The target is the nucleoid-associated protein YbaB from Mycobacterium.

Target sequence: MSSVHPEVQKAMDFADQVSERLMASLDEMRTYTAERLSEDREIAVKVDMNGELVDLWLKPGVLDRKSAAAIAKEISRLVAAANEDAAAAVARLYQETTADEPAADVDEAS

Starting binder sequence: MIEVLRRLARRLAKSPNPAAQLAKKLLAIALRPVEYFEKNPKSPEDRRAMRKVVKRIIKRVEEYVEEEEEKEEQ

Predicted starting complex, target first:
């Protein structure tokens, strides 16, 4: 038997729903990586949602074909591009996570 | 219960990553029904139901915070 007032039940249901959505978003962020491959497909980088480098791949033999300075410059360019992708992903997840906060059965612009 | 959530928020606030920022928002949202009841106390039954939901949210957040702290220690 439920003796909880309907308005209280609605608030509790909202809190549960939002918390589940936020936990799902946190799991998604934890596993997210943005990847970029160089034009010649010899260098790839992965960054996480913070934009931190979590993986670097160099095609075998690239160190014999390119100088260390050239490789470092390409890595920097790829990381910058991957950081832009990660920033876009963060914005998307934040928007998706917060989309239902204003959905209280009433339009925000009254 | 509010004190537990406040402590978890402080532990998360030490981390600058986007996941910690979303977790802080989760804690703020979890506090909404508590604030609602403190302004409009209705009955003991309402408080008991609210406590069950808040305890569930606290448990979820505690698990997340501990995982994040393990990563930071590595």
């Amino acid at each position: 038997m439920s003796s909880v007032h309907p308005e209280v039940q609605k608030a509790m249901d909202f809190a549960d729903q939002v918390s589940e959505r936020l936990m799902a978003s946190l799991d998604e962020m934890r596993t997210y990586t943005a990847e970029r491959l160089s034009e010649d497909r010899e260098i790839a980088v992965k960054v996480d949602m913070n934009g931190e480098l979590v993986d670097l791949w160099l095609k075998p033999g690239v160190l014999d074909r390119k100088s260390a300075a050239a490789i470092a410059k390409e890595i920097s360019r790829l990381v910058a591009a991957a950081n832009e992708d990660a920033a876009a992903a963060v914005a998307r997840l934040y928007q998706e996570t917060t989309a239902d906060e204003p959905a209280a059965d009433v339009d925000e612009a009254s | 219960m509010i004190e537990v959530l406040r402590r978890l928020a402080r532990r998360l606030a030490k981390s600058p990553n986007p996941a910690a920022q979303l977790a802080k928002k989760l804690l703020a949202i979890a506090l909404r029904p508590v604030e609602y009841f403190e302004k409009n106390p209705k009955s003991p039954e309402d408080r008991r139901a609210m406590r069950k939901v808040v305890k569930r949210i606290i448990k979820r957040v505690e698990e997340y915070v501990e995982e994040e702290e393990e990563k930071e220690e590595q």

All structures and binding outcomes here are model predictions, and experiments might show otherwise.

The first candidate, p.Asn40Tyr/p.Lys42Ala/p.Arg60Lys, is a predicted gain for binding and becomes the running best. In the binder's loop, Tyr40 reaches target His5, while Ala42 gives up the lysine's contacts with target His5 and Glu7. In binder helix 3, Lys60 trades the arginine's bonds to target Ser19 and Glu20 for a salt bridge to Asp27, still lying against Met23. The pose also shifts, and no single mutation can be credited.

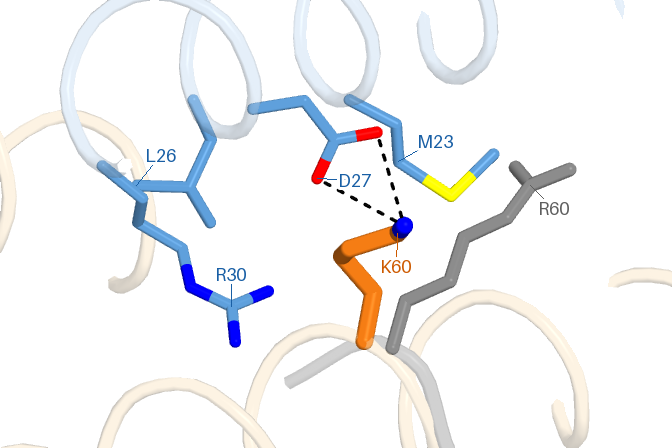
Binder p.Arg60Lys, with the old side chain gray, the new one orange, and target Met23, Leu26, Asp27 and Arg30 blue. Throughout, dashed lines are the polar contacts of just the one model drawn; a bond that most other predictions lack is treated as absent in the text.

When it comes to p.Ala19Leu, predicted binding gets far worse. Ala19, in binder helix 2, rests against target Met29; with leucine, no reliable complex emerges. The larger side chain probably lacks room, and alanine stays.

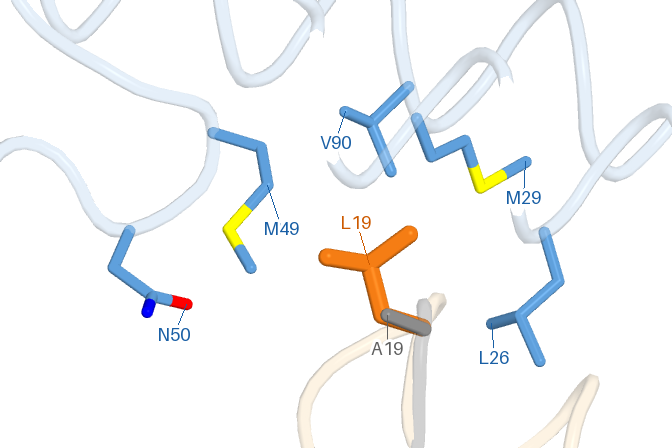
Binder p.Ala19Leu with target Leu26, Met29, Met49 and Val90.

For p.Leu26Phe, modelled binding deteriorates sharply relative to the running best. Leu26, in binder helix 2, fits against target Ser19, Leu22 and Met23, whereas the variant cannot be placed with confidence. A rigid ring may fit this surface poorly despite being hydrophobic.

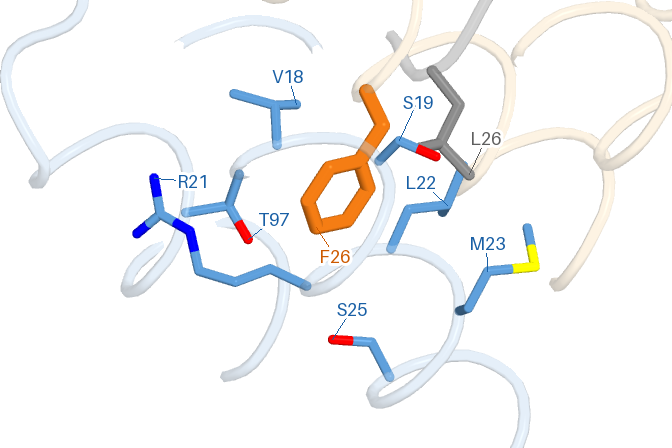
Binder p.Leu26Phe with target Ser19, Leu22 and Met23.

Once p.Ala19Gln is introduced, the binder is predicted to bind far more loosely. The alanine's contact with target Met29 gives way to an uncertain pose. Polar glutamine fares like nonpolar leucine, suggesting that size is the shared problem.

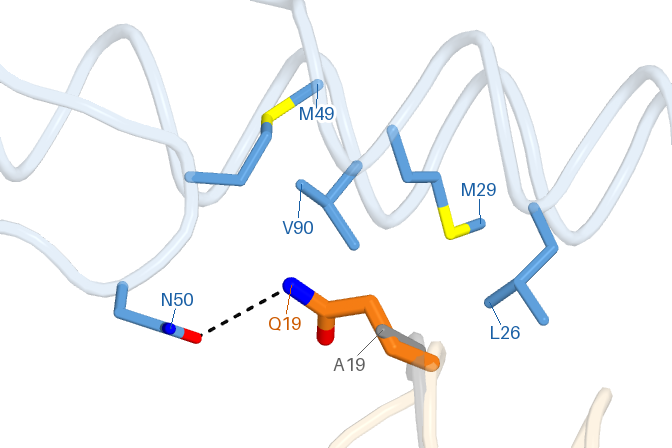
Binder p.Ala19Gln with target Met29, Met49 and Asn50.

Given p.Arg32Tyr/p.Asp46Pro/p.Tyr64Ile, the model expects greatly diminished binding, with no dependable pose. Beforehand, binder Arg32 grazes target Ala103, binder Asp46 meets target Val4, and binder Tyr64 covers target Leu26 and Arg30. Proline could disturb helix 3, or isoleucine could lack the ring's reach, but these effects are not separated.

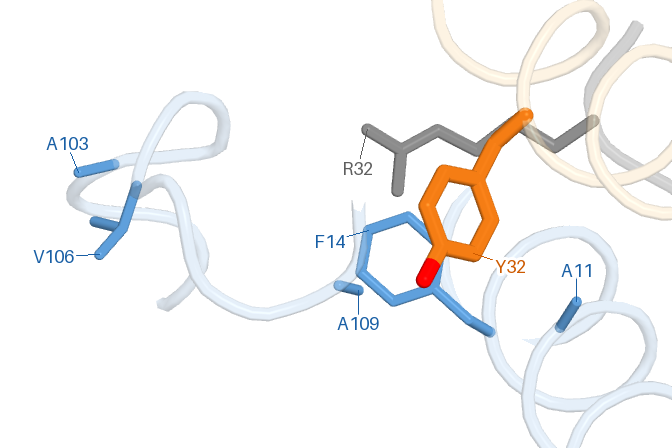
Binder p.Arg32Tyr with target Ala11, Phe14 and Ala103.

The mutation p.Val53Ile is a computed gain for binding and is carried forward. In binder helix 3, valine touches target Ala15; isoleucine keeps that contact and extends to Asp16, while binder Met50 gains packing against target Met12. The extra carbon plausibly fills spare space between the helices while preserving the branched, hydrophobic character.

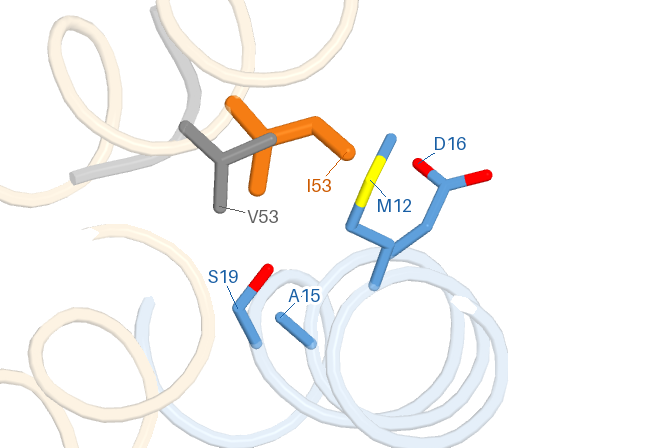
Binder p.Val53Ile with target Met12, Ala15, Asp16 and Ser19.

As for p.Lys25Pro/p.Tyr40His/p.Glu67Phe, predicted binding gets much worse and the pose becomes uncertain. In the running best, binder Lys25 lies along target Tyr94 and Thr98, binder Glu67 pairs with target Arg30, and binder Tyr40 no longer holds a stable contact. Proline within helix 2 and the removal of a salt bridge are both plausible causes.

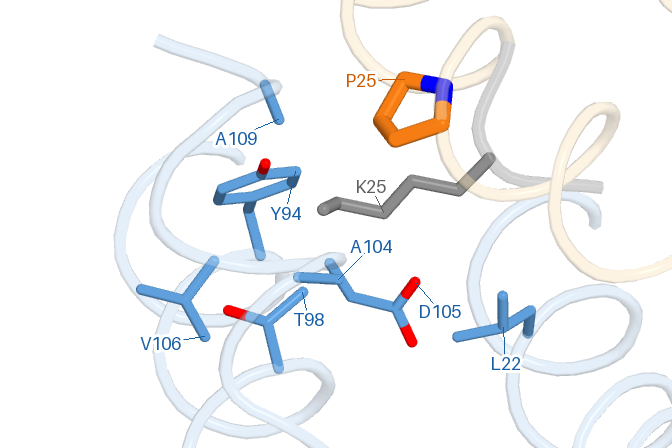
Binder p.Lys25Pro with target Leu22, Tyr94 and Thr98.

With p.Pro33Ala, modelled binding improves on the running best, and the mutation is kept. Proline only brushes target Ala11 and Met12, and alanine makes no lasting contact. Elsewhere, binder Ile53 gains target Met12 and binder Ile57 gains target Met23. The benefit appears indirect: removing proline may let helix 2 adopt a more regular shape and seat helix 3 better.

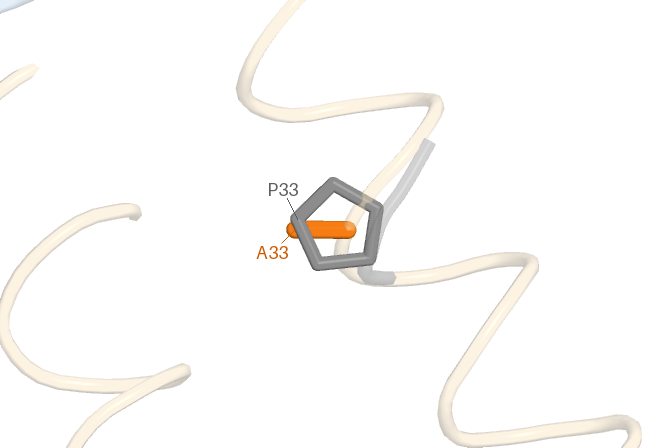
Binder p.Pro33Ala, with no target residue near enough to be drawn.

Once p.Ala19Pro/p.Ala49Asp/p.Lys52Arg is in place, the binder is expected to bind about as before, so the set is not kept. Binder Pro19 retains the alanine's contacts with target Met29 and Met49, consistent with a site that accepts compact residues. In helix 3, Asp49 loses a faint contact with target Met12, and the previously unengaged position 52 forms a salt bridge to target Asp16, without net benefit.

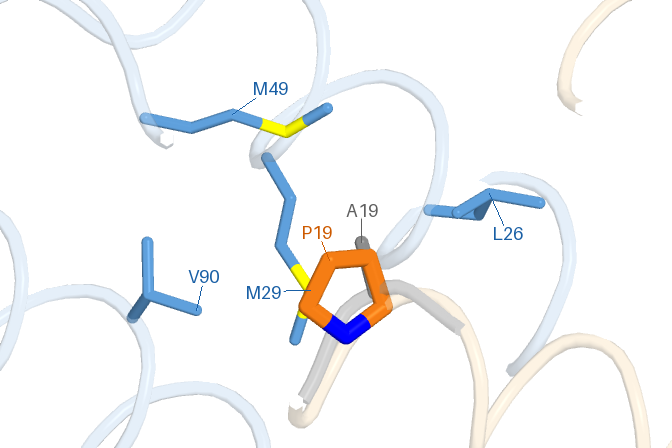
Binder p.Ala19Pro with target Leu26, Met29, Met49 and Val90.

Given p.Leu22Asp/p.Lys60Arg/p.Glu63Leu, predicted binding is greatly diminished, and no trustworthy complex forms. Binder Leu22 normally sits among target Ser25, Leu26, Met29 and Tyr94, a largely hydrophobic patch where burying a charge is likely costly. The set also replaces binder Lys60 and Glu63, the partners of target Asp27 and Arg30, so the loss cannot be assigned to aspartate alone.

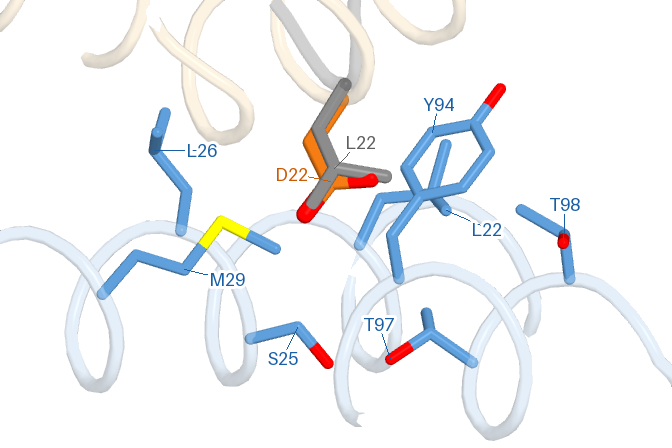
Binder p.Leu22Asp with target Ser25, Leu26, Met29 and Tyr94.

The combination p.Pro18Asp/p.Leu26Phe/p.Glu63Lys is a large predicted loss, leaving the pose unresolved. It puts a charge where binder Pro18 meets target Met29, Val90 and Tyr94, and reverses the charge paired with target Arg30. Both changes may hurt, but phenylalanine at binder position 26 already produces such a loss by itself in an earlier candidate.

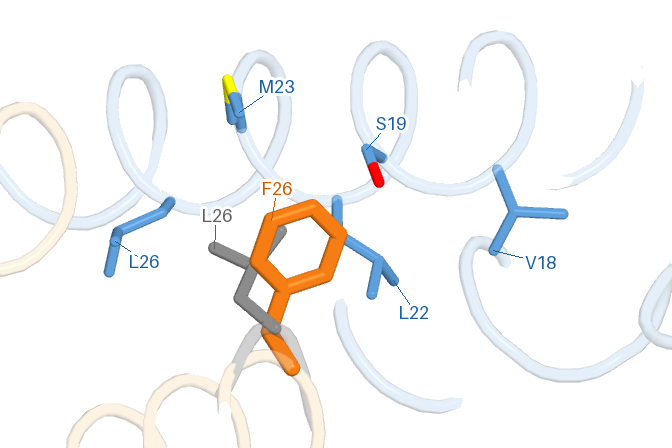
Binder p.Leu26Phe with target Val18, Ser19, Leu22 and Met23.

When it comes to p.Lys71Arg, computed binding stays about where it was, and lysine is retained. Near the end of binder helix 3, a salt bridge to target Asp48 is exchanged for one to Glu52, with packing against Asn50. Binder Glu68 loses its hydrogen bond to target Asn50, so gains and losses may cancel.

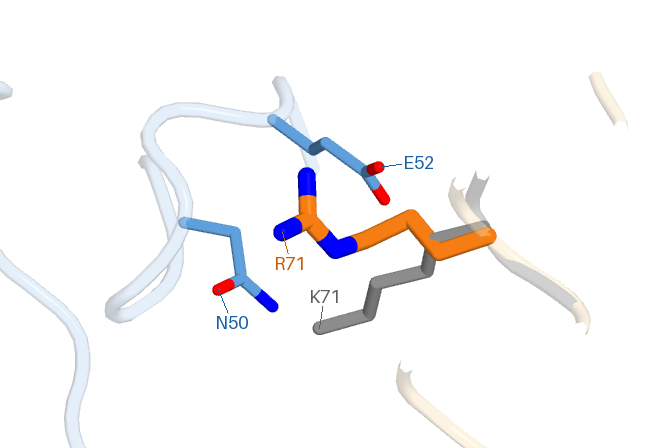
Binder p.Lys71Arg with target Asn50 and Glu52.

For p.Asn17Lys/p.Arg32Asp/p.Lys60Glu, predicted binding is essentially unchanged, and the running best stands. Binder positions 17 and 32 only skim the target before and after. Binder Glu60 loses the salt bridge to target Asp27 and sits near its like charge, yet keeps target Met23 and adds Leu26. That bridge therefore seems dispensable, at least alongside these mutations.

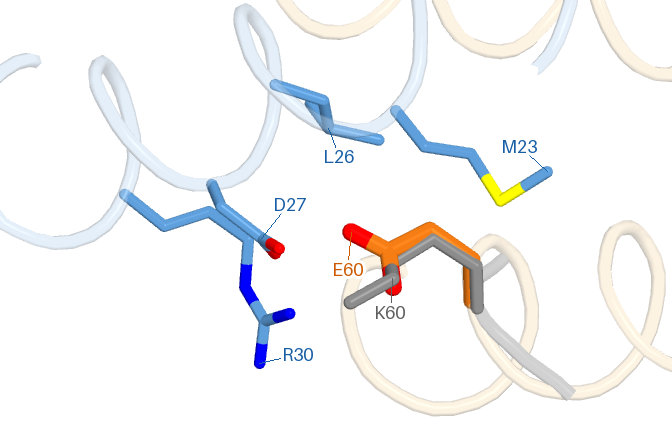
Binder p.Lys60Glu with target Met23, Leu26, Asp27 and Arg30.

Once p.Lys60Met is made, the binder is modelled as binding more loosely. Methionine lies against target Met23, Leu26 and Asp27 without the lysine's salt bridge; binder Pro18 also loses target Met29, and binder Ile57 loses target Met23. Since the glutamate candidate is tolerated, this site may prefer a charged tip of either sign, though the contacts do not settle the matter.

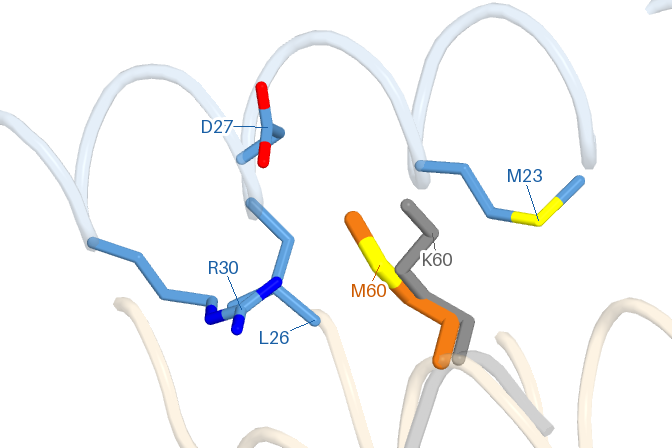
Binder p.Lys60Met with target Met23, Leu26, Asp27 and Arg30.

Given p.Ala49Leu, the model expects roughly unaltered binding, so alanine remains. Leucine turns a marginal contact with target Met12 into packing against Gln9 and Met12, and binder Glu45 reaches target Ser3. The contacts do not explain why this added packing brings no gain.

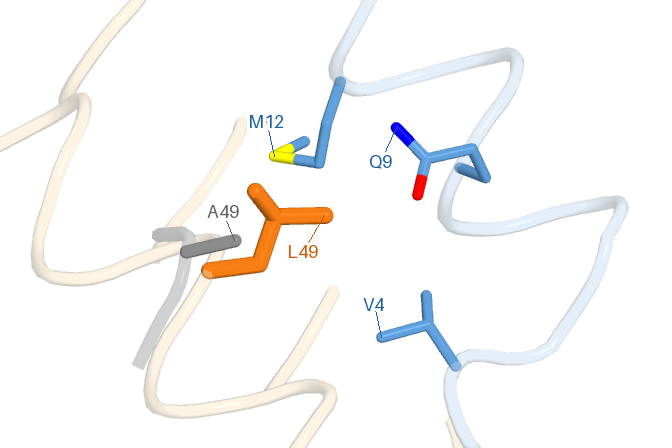
Binder p.Ala49Leu with target Val4, Gln9 and Met12.

The mutation p.Lys60Trp is a large computed loss for binding. The lysine's contacts with target Met23 and Asp27 give way to a complex that cannot be reliably modelled. A bulky, uncharged ring probably suits the space beside target Asp27 and Arg30 less well than a flexible, charged chain.

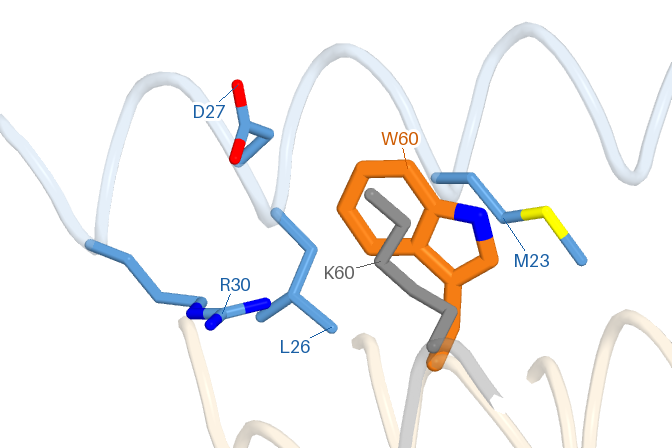
Binder p.Lys60Trp with target Met23, Leu26, Asp27 and Arg30.

In the case of p.Glu63Trp, predicted binding gets far worse. In binder helix 3, tryptophan rests against target Arg30 but cannot reproduce the glutamate's salt bridge. Binder Leu22 also loses target Leu26, and binder Lys25 loses its bridge to target Glu101. Charge pairing here may help hold the wider interface in position.

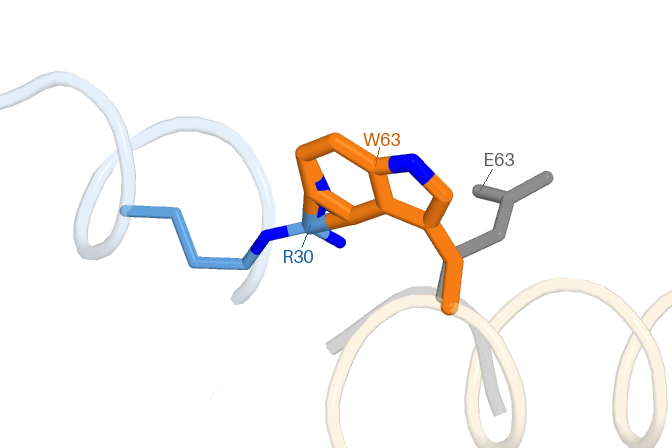
Binder p.Glu63Trp with target Arg30.

With p.Glu45Arg, modelled binding holds about level with the running best, and the mutation is not kept. Early in binder helix 3, glutamate scarcely reaches target Met1 and arginine finds no stable partner, which suggests that charge matters little at this edge.

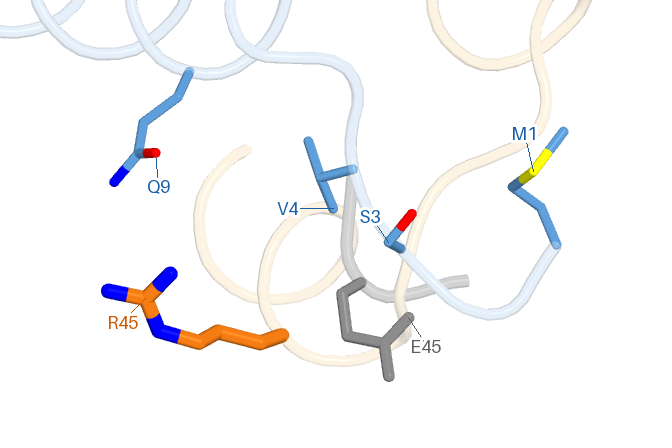
Binder p.Glu45Arg with target Met1, Ser3, Val4 and Gln9.

The best design overall carries p.Pro33Ala/p.Asn40Tyr/p.Lys42Ala/p.Val53Ile/p.Arg60Lys. It is predicted to bind far better than the starting binder, and its interface is modelled with confidence.

Final binder sequence: MIEVLRRLARRLAKSPNPAAQLAKKLLAIALRAVEYFEKYPASPEDRRAMRKIVKRIIKKVEEYVEEEEEKEEQ

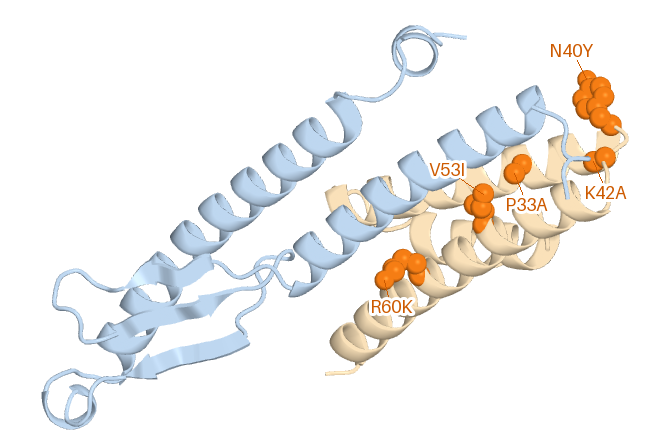
The final complex, with the target pale blue, the binder pale orange and side chains that differ from the start as orange spheres.

Against YbaB, the predictions favor a closely fitted hydrophobic face bordered by charged residues. On binder helix 2, this means Pro18 and a compact residue at 19 against target Met29, leucine at 22 against target Leu26, Met29 and Tyr94, and leucine at 26 against target Ser19, Leu22 and Met23. Alanine is preferred to proline at binder position 33. On helix 3, the predictions favor isoleucine at 53 against target Met12 and Asp16, a flexible charged residue such as lysine at 60 beside target Met23 and Asp27, and glutamate at 63 paired with target Arg30. Binder Lys25, Tyr64 and Glu67 also line the interface, although, like Pro18 and Leu22, they are tested only in combinations.

The predictions disfavor larger side chains at binder position 19, aromatic rings at 26, 60 and 63, and methionine at 60. With less certainty, they also disfavor aspartate at 18 or 22 and proline at 25. The changes tried at binder positions 45, 49, 52 and 71 make little predicted difference, even when they add contacts.